# Tuning an antibody Fv against a bacterial DUF1778 protein

The target is a bacterial DUF1778 domain-containing protein. Its site consists of an acidic loop and neighbouring helices that carry both charged and hydrophobic side chains.

Target sequence: MSYREQKKFLEELRKQEFRMSPKDGDVFKMFVKRDKDEEEFDTVSFAKLKELYDKYITNRPKPTAEELFRKFTGNK

Starting Fv: VH: QVQLQESGPGLVKPSQTLSLTCSFSGFLSRKYSMRIGWIRQPSGKGLEWLAHISRSDDKSYNPSLKSRLTISKDTSKNQVSLKITSVTAADTAVYFCAHLRGFTQYFDYWGQGTLVTVSS VL: DIQMTQSTSSLSASVGDRVTITCRASQSIDKNLNWYQQKPGKAVKLLIYYTSYLHSGVPSRFSGSGSGTDYTLTISSLQQEDFATYFCQQGDSLPLTFGQGTKLEIK

A model of the two together, with the target as the first chain:
């Protein structure tokens, strides 16, 4: 359980920020601010980061036909 | 270990500016990133959060006092300062600085406090 | 602004007692509730953060619980050093706000 894992989660989540709801995006931006301050997250903060990671990385819904179409056309 | 100590003028006259300094140490671990807040406590009353500042200079102020408050830092001196303009007797209190931590925003280490009296 | 209410301003108890201190928020704070101990002439101490997490060095006789708007701090067997004033504080939203305190006194 470490700062390395915190950094990994944040790097992967940044790639999914465009998919986040407005509420989740605000939460993510707050985590990015704390990481910029070089704060190692406490147990509660890391658990909340992991919840966000699970939602958007581990348990990411299968892409829709529209999302697959955007991917094939190079729309990032 | 995080350590914080407040210093202030003790006595301030009404309408003047109150200046407070928080000196801190022990921020060598990533656990203890510099995020410092100010809290005050009038005699026999509750605690009131005033402002906080982060290492990256992100600042937040209590809206009820925002027009009179200025928080700043001097990283080279390990100090955070708070100014309160146009003071009145209502500003008489013990002033604390404290380290703010976590997504859930708690103050894990506090200074001993410094009394400021506003009197003519 | 989220108002924090500690309905009991003063509480009398004896060493060895089980003591419960309550705190109510004016709206749901999603367990973002912290507890502090204050003694005259000493620095304020964090006891519990996020409802139930003990801060480093806090004795296990302290515990916290609650959800939504209603939260409690419990001291399972009161010690002589526990006579102090206890504050709750919400960390859910700015401005950060505190309860007015509960003073725990010797019976």
């Amino acid at each position: 359980m470490s700062y390395r894992e915190q950094k990994k989660f944040l790097e992967e989540l940044r790639k999914q920020e465009f998919r986040m709801s407005p509420k989740d995006g605000d939460v993510f931006k707050m985590f990015v601010k704390r990481d910029k301050d070089e704060e190692e997250f406490d147990t509660v903060s890391f658990a909340k980061l992991k919840e966000l990671y699970d939602k958007y990385i581990t348990n990411r819904p299968k892409p829709t036909a529209e999302e697959l179409f955007r991917k094939f056309t190079g729309n990032k | 270990q995080v350590q914080l100590q407040e210093s202030g003028p003790g006595l301030v006259k009404p309408s003047q500016t109150l200046s407070l300094t928080c000196s801190f140490s022990g921020f060598l671990s990533r656990k203890y990133s510099m995020r410092i807040g100010w809290i005050r406590q009038p005699s026999g009353k509750g605690l009131e959060w005033l402002a906080h500042i982060s290492r990256s200079d992100d600042k937040s102020y209590n809206p009820s006092l925002k027009s009179r408050l200025t928080i700043s830092k001097d990283t080279s001196k390990n100090q955070v300062s708070l100014k309160i303009t146009s003071v009145t007797a209502a500003d008489t209190a013990v002033y604390f600085c404290a380290h703010l931590r976590g997504f859930t925003q708690y103050f894990d280490y506090w200074g001993q406090g410094t009394l400021v009296t506003v009197s003519s | 602004d989220i108002q924090m209410t500690q309905s009991t301003s003063s509480l009398s108890a004896s060493v060895g007692d089980r003591v419960t201190i309550t705190c109510r928020a004016s709206q749901s704070i999603d367990k973002n509730l912290n507890w502090y101990q204050q003694k005259p002439g000493k620095a304020v101490k964090l006891l519990i953060y996020y409802t139930s997490y003990l801060h480093s060095g806090v004795p296990s006789r302290f515990s916290g619980s609650g959800s939504g708007t209603d939260y409690t701090l419990t001291i399972s067997s009161l010690q002589q050093e526990d006579f102090a004033t206890y504050f709750c504080q919400q960390g859910d939203s700015l401005p950060l706000t505190f309860g007015q305190g509960t003073k725990l006194e010797i019976k």

Binder residues are labelled HC (heavy chain) or LC (light chain) and numbered sequentially along each chain, not by an antibody scheme. Every structure and outcome here is computed, with nothing measured at the bench. Each variant is built on the baseline, meaning the best design so far, and compared with it.

## 1. HC Ser33Ala + HC Gly102Glu + LC Lys31Asn

HC Ser33 touches target Asp37 and Glu39, hydrogen-bonding to the former's backbone. The HC Gly102 backbone bonds to Glu39, while LC Lys31 has no lasting contact.

Predicted affinity decreases, and the baseline stays. The complex cannot be modelled reliably. A new carboxylate near target Glu39 could be repelled, but the three effects cannot be separated.

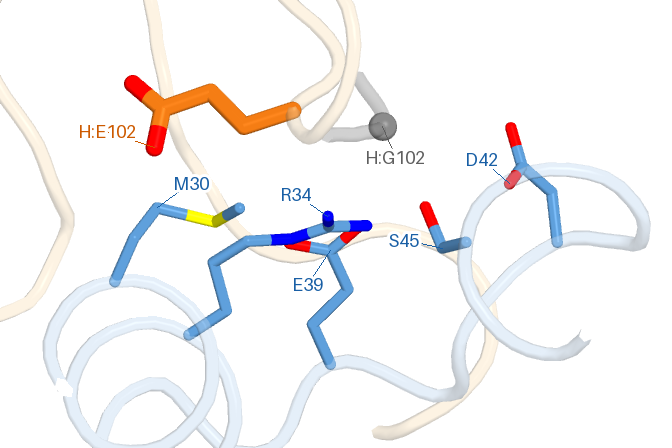
HC Gly102Glu, with the old residue gray, the new one orange, and target Arg34, Glu39 and Asp42 among those in blue. These views use one predicted model apiece and draw its polar contacts as dashes; the text follows the consensus of the predictions, so the two can differ.

## 2. HC Arg35Gln + HC Ser56Tyr + HC Phe103Tyr

HC Arg35 forms a salt bridge with target Glu39, despite lying against the like-charged target Arg34. HC Ser56 hydrogen-bonds to Asp37, and HC Phe103 nestles among target Val27, Met30, Phe31, Ser45 and Lys48.

The combination is predicted to weaken binding and is dropped. No dependable pose emerges, and any of the three altered contacts could be responsible.

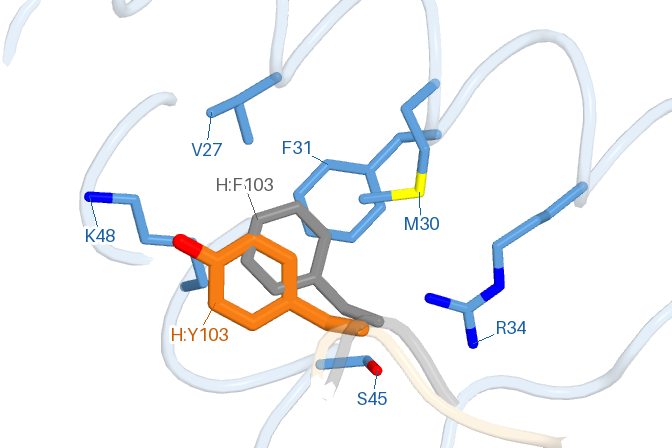
HC Phe103Tyr among target residues including Val27, Met30, Phe31 and Ser45.

## 3. HC Lys31Arg

HC Lys31 only grazes target Glu40. Predicted affinity is essentially unchanged, so lysine stays. The arginine brushes target Glu38, and neighbouring HC Arg30 loses its contact with Tyr3 and its backbone bond to Glu40. Keeping a positive charge beside the acidic loop may be why the swap is tolerated.

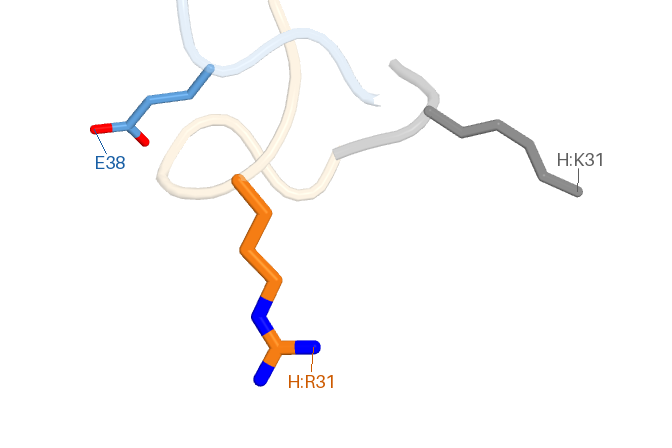
HC Lys31Arg near target Glu38, with the old binder overlaid on the new pose.

## 4. HC Arg101Asn

HC Arg101 skims the target from Glu39 to Asp42. With asparagine, predicted affinity decreases, and the baseline is retained. The binding geometry is too uncertain to supply an explanation from contacts.

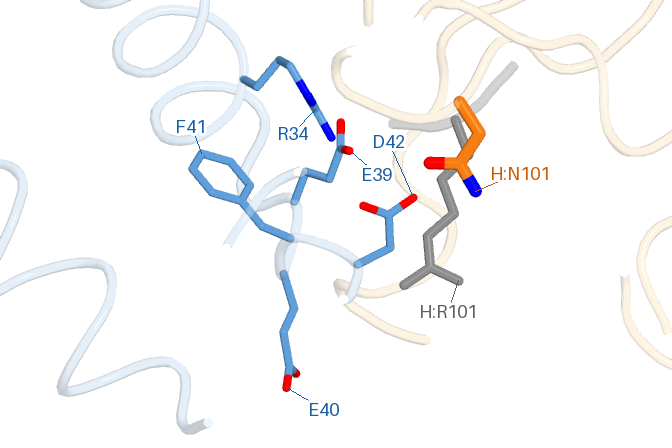
HC Arg101Asn with target Arg34 and the stretch from Glu39 to Asp42.

## 5. HC Ser33Arg

HC Ser33 lies against target Asp37 and Glu39 and bonds to the Asp37 backbone. This substitution is predicted to strengthen binding and becomes the baseline.

The arginine rests against target Glu38 and Glu39 and hydrogen-bonds to the Glu38 backbone. HC Arg35 gains a salt bridge to Asp37, although HC Gly102 loses its bond to Glu39. A long, positive hydrogen-bond donor probably suits this cluster of carboxylates and backbone carbonyls.

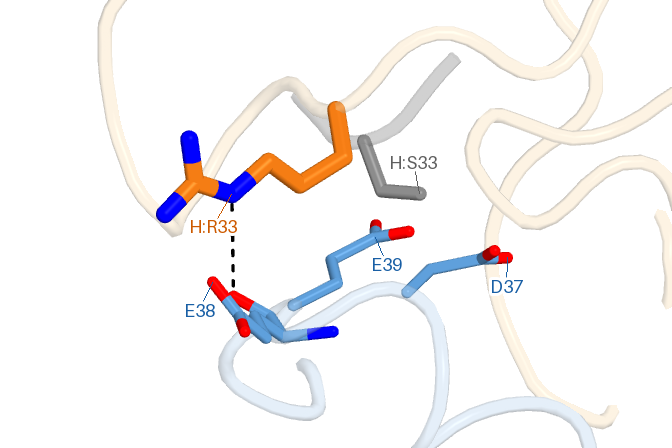
HC Ser33Arg beside target Asp37, Glu38 and Glu39.

## 6. HC Leu28Ser + HC Arg101Gly + LC Leu94Thr

Neither leucine consistently touches the target, and HC Arg101 makes only glancing contact with target Arg34, Glu39 and Asp42. Predicted affinity increases, and all three substitutions carry forward.

None of the new residues holds a contact. However, HC Arg30 gains a salt bridge to target Glu40, and HC Arg33 and Arg55 bond to the Asp37 backbone, while LC Tyr50 releases Lys48. The benefit looks indirect, perhaps from the loops settling differently, and no single substitution can claim it. Despite variant 4, arginine is evidently dispensable at HC 101 in this setting.

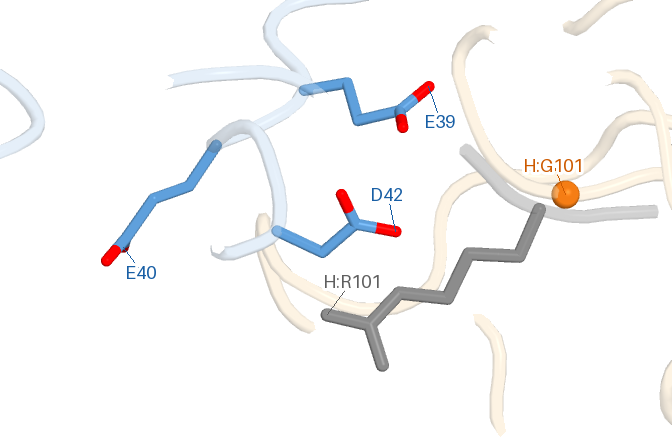
HC Arg101Gly with target Glu39, Glu40 and Asp42.

## 7. HC Lys31Ile

In this baseline, HC Lys31 leans on target Glu40. Isoleucine is predicted to weaken binding sharply and is rejected. It scarcely reaches Glu40, and the return of the LC Tyr50 contacts with target Lys48 does not compensate. Given the neutral arginine swap earlier, this position seems to prefer a long, positive side chain.

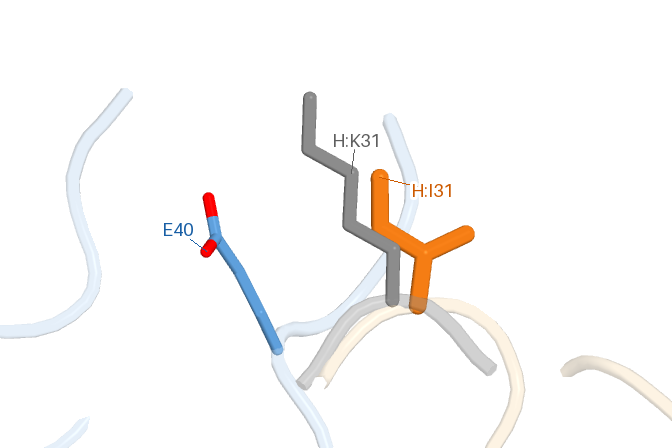
HC Lys31Ile next to target Glu40.

## 8. HC Arg33Ser

HC Arg33 now spans target Asp37 to Glu39, bonding to the Asp37 and Glu38 backbones and forming a salt bridge with Glu38. Reverting it causes a large decrease in predicted affinity, so arginine stays. Serine touches and hydrogen-bonds to Glu39 alone, apparently lacking the reach and charge to hold the whole stretch.

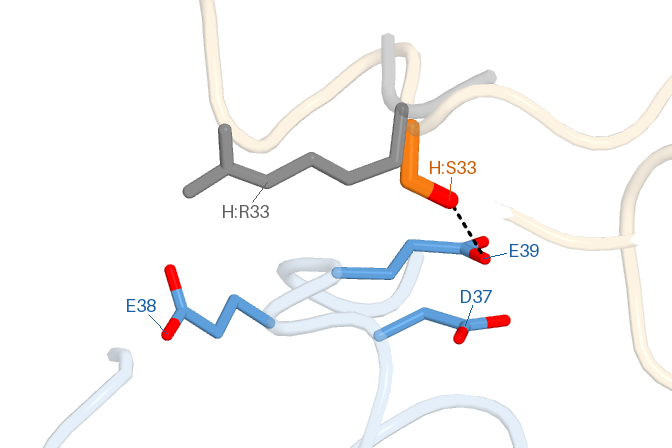
HC Arg33Ser alongside target Asp37, Glu38 and Glu39.

## 9. LC Asp92Arg

LC Asp92 has no persistent partner on the target. Predicted affinity increases with the charge reversal, which joins the baseline.

LC Arg92 lies against target Asp26 and forms a salt bridge with it. That pairing plausibly outweighs the hydrogen bonds lost between HC Gly102 and target Arg34 and between HC Tyr106 and target Asp42. An idle position can become useful once its side chain reaches an opposite charge.

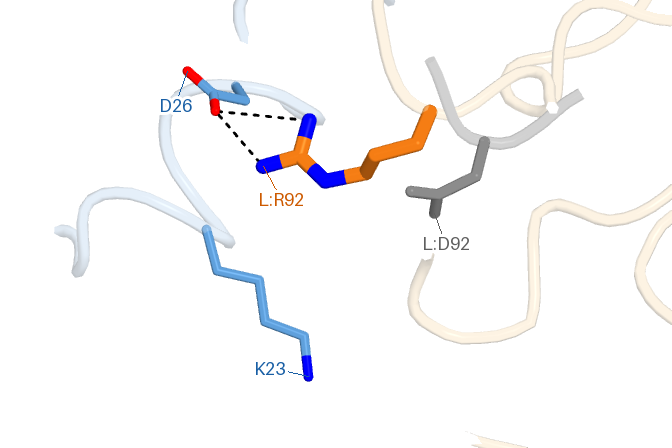
LC Asp92Arg with target Lys23 and Asp26.

## 10. HC Ser29Leu + HC Gly102Tyr + LC Thr51Ala

HC Ser29 and LC Thr51 make no regular contact, while HC Gly102 lightly touches target Met30, Arg34, Asp42 and Ser45. The set is predicted to weaken binding greatly and is discarded. There is no trustworthy pose to inspect. Tyrosine might crowd the interface or distort a loop that relies on glycine's flexibility, but its effect is not isolated.

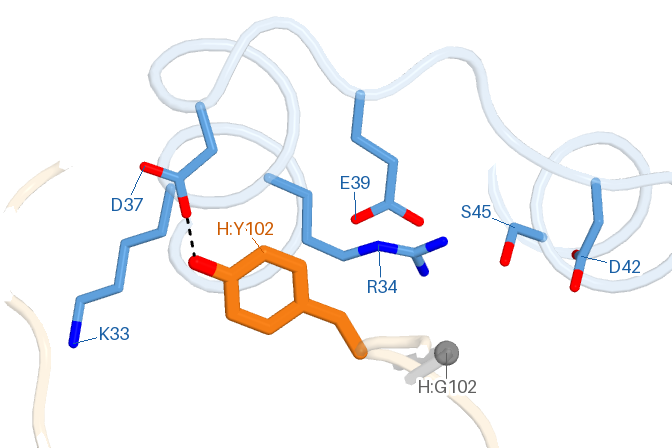
HC Gly102Tyr amid target residues including Arg34, Glu39, Asp42 and Ser45.

## 11. HC Ser56Gly

HC Ser56 touches target Lys36 and hydrogen-bonds to Asp37 through both backbone and side chain. Predicted affinity decreases steeply, so serine is kept.

Glycine retains only the backbone bond. HC Tyr106 regains its bond to target Asp42, but the salt bridges from HC Arg30, HC Arg55 and LC Arg92 disappear. The small hydroxyl may therefore help align the wider interface.

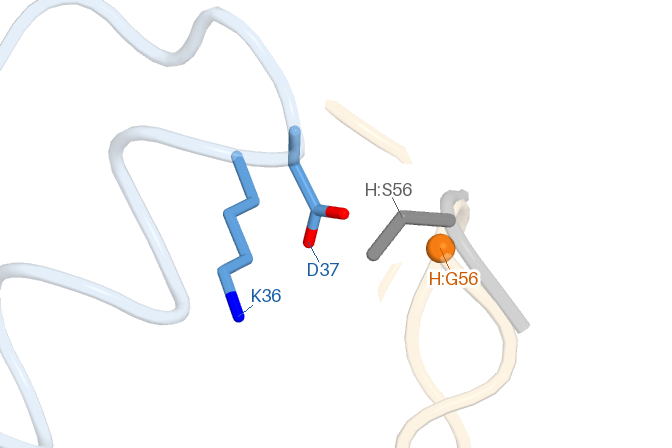
HC Ser56Gly beside target Lys36 and Asp37.

## 12. HC Ser29Gly + HC Arg33Ser + LC Arg92Tyr

HC Ser29 has no stable contact, HC Arg33 grips target Asp37 to Glu39, and LC Arg92 pairs with Asp26. Binding is predicted to weaken substantially, leaving the baseline in place.

Neither the glycine nor the tyrosine engages the target, and the serine keeps Asp37 and Glu39 but misses Glu38. HC Arg30 and Lys31 also lose interactions with target Glu40. Removing both arginines likely costs more than is recovered elsewhere, such as HC Phe103 meeting target Met30.

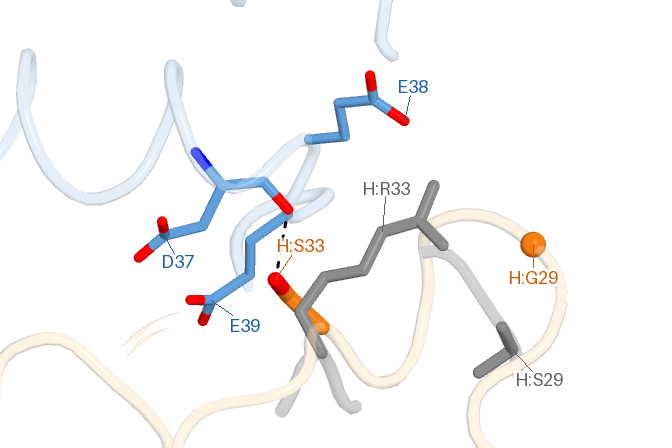
HC Arg33Ser + HC Ser29Gly with target Asp37, Glu38 and Glu39.

## 13. HC Arg33Lys

HC Arg33 donates hydrogen bonds to the backbones of target Asp37 and Glu38. Lysine lowers predicted affinity and is not adopted. It still lies along Asp37 to Glu39 but makes neither bond, and HC Lys31 slips off Glu40. Charge alone seems insufficient: arginine's guanidinium group spreads its donors widely enough to bridge neighbouring carbonyls.

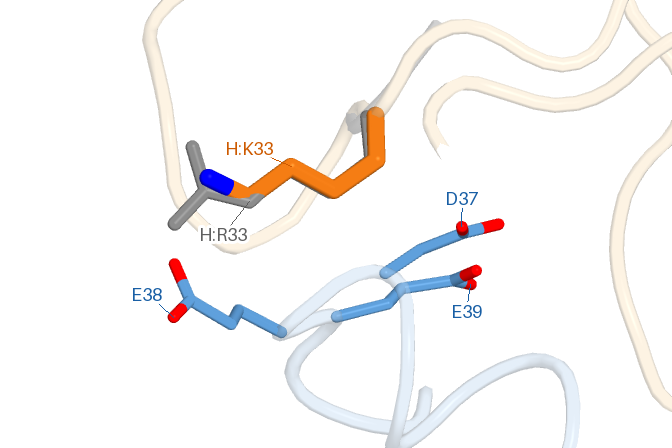
HC Arg33Lys near target Asp37, Glu38 and Glu39.

## 14. HC Lys31Arg + HC Arg33Ala + HC Gly102Gln

HC Lys31 contacts target Glu40, HC Arg33 covers Asp37 to Glu39, and HC Gly102 brushes Met30, Arg34, Asp42 and Ser45. Predicted affinity decreases, and none of the substitutions is kept.

The glutamine builds a hydrogen-bond network with target Arg34, Glu39, Glu40, Asp42 and Ser45. Meanwhile, HC Ala33 misses Glu38, HC Arg31 hardly meets the loop, and HC Arg30 loses its salt bridge. Losing HC Arg33 may mask a useful glutamine, but extra contacts alone do not establish a benefit.

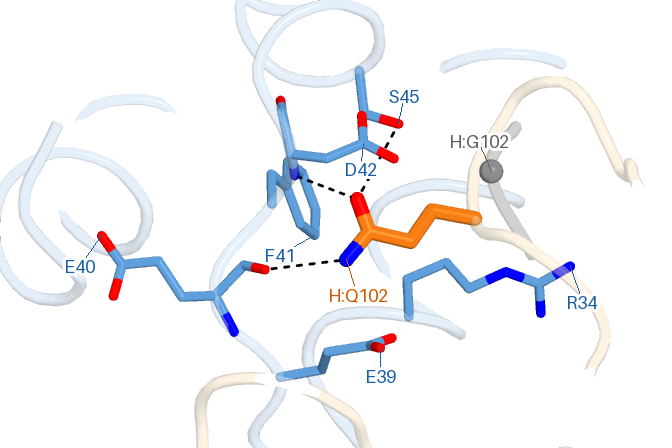
HC Gly102Gln with target Arg34, Glu39 through Asp42, and Ser45.

## 15. HC Phe103His + HC Tyr106Arg + LC Asp30Tyr

HC Phe103 sits against target Phe31, Val44, Ser45 and Lys48. HC Tyr106 grazes Asp42, and LC Asp30 forms a salt bridge with Lys23. Predicted affinity falls markedly, so the baseline stands.

Histidine keeps similar neighbours and hydrogen-bonds to target Ser45, while the arginine pairs with Asp42. LC Tyr30 touches Lys23 without the salt bridge, and HC Arg30 and Lys31 lose interactions with Glu40. The lost charge pairs and a more polar ring on a hydrophobic patch could both contribute.

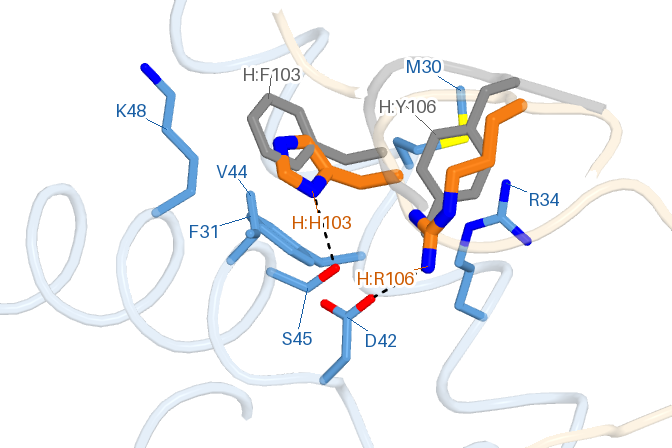
HC Phe103His + HC Tyr106Arg with target residues including Phe31, Asp42, Val44 and Ser45.

## The final design and what this target wants

The best design is variant 9, which carries HC Leu28Ser + HC Ser33Arg + HC Arg101Gly + LC Asp92Arg + LC Leu94Thr. Its predicted affinity is much higher than that of the starting Fv, with moderate confidence in the modelled interface.

Final Fv: VH: QVQLQESGPGLVKPSQTLSLTCSFSGFSSRKYRMRIGWIRQPSGKGLEWLAHISRSDDKSYNPSLKSRLTISKDTSKNQVSLKITSVTAADTAVYFCAHLGGFTQYFDYWGQGTLVTVSS VL: DIQMTQSTSSLSASVGDRVTITCRASQSIDKNLNWYQQKPGKAVKLLIYYTSYLHSGVPSRFSGSGSGTDYTLTISSLQQEDFATYFCQQGRSTPLTFGQGTKLEIK

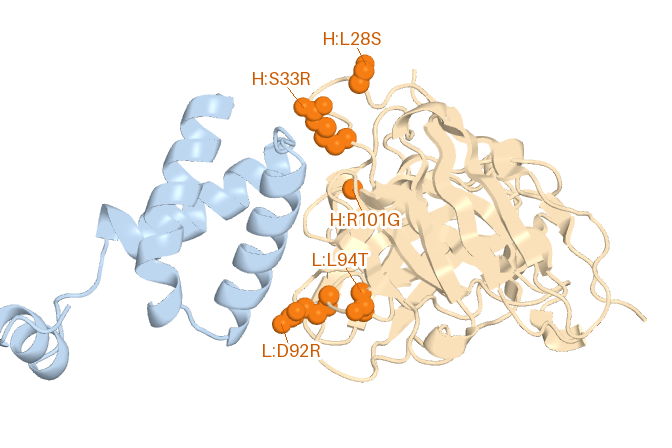
The final complex, with the target pale blue, the binder pale orange and side chains that differ from the start as orange spheres.

The predictions favor positive hydrogen-bond donors around target Asp37 to Glu40. The clearest preferences are arginine at HC 33, a long positive side chain at HC 31 and serine at HC 56. HC Arg30, Arg35 and Arg55 add salt bridges to the same stretch.

Along the target's helices, the favored charge depends on the partner: LC Arg92 meets Asp26, whereas LC Asp30 and HC Asp58 meet Lys23 and Lys33. HC Phe103 covers target Phe31 and Val44, with LC Tyr49, Tyr50 and Tyr53 also on Val44, though none of these aromatics is tested alone.

The predictions argue against replacing HC Arg33, even with lysine, putting isoleucine at HC 31, or removing the HC Ser56 hydroxyl. Enlarging HC Gly102 or making HC Phe103 more polar also looks risky, although that evidence comes only from combined substitutions.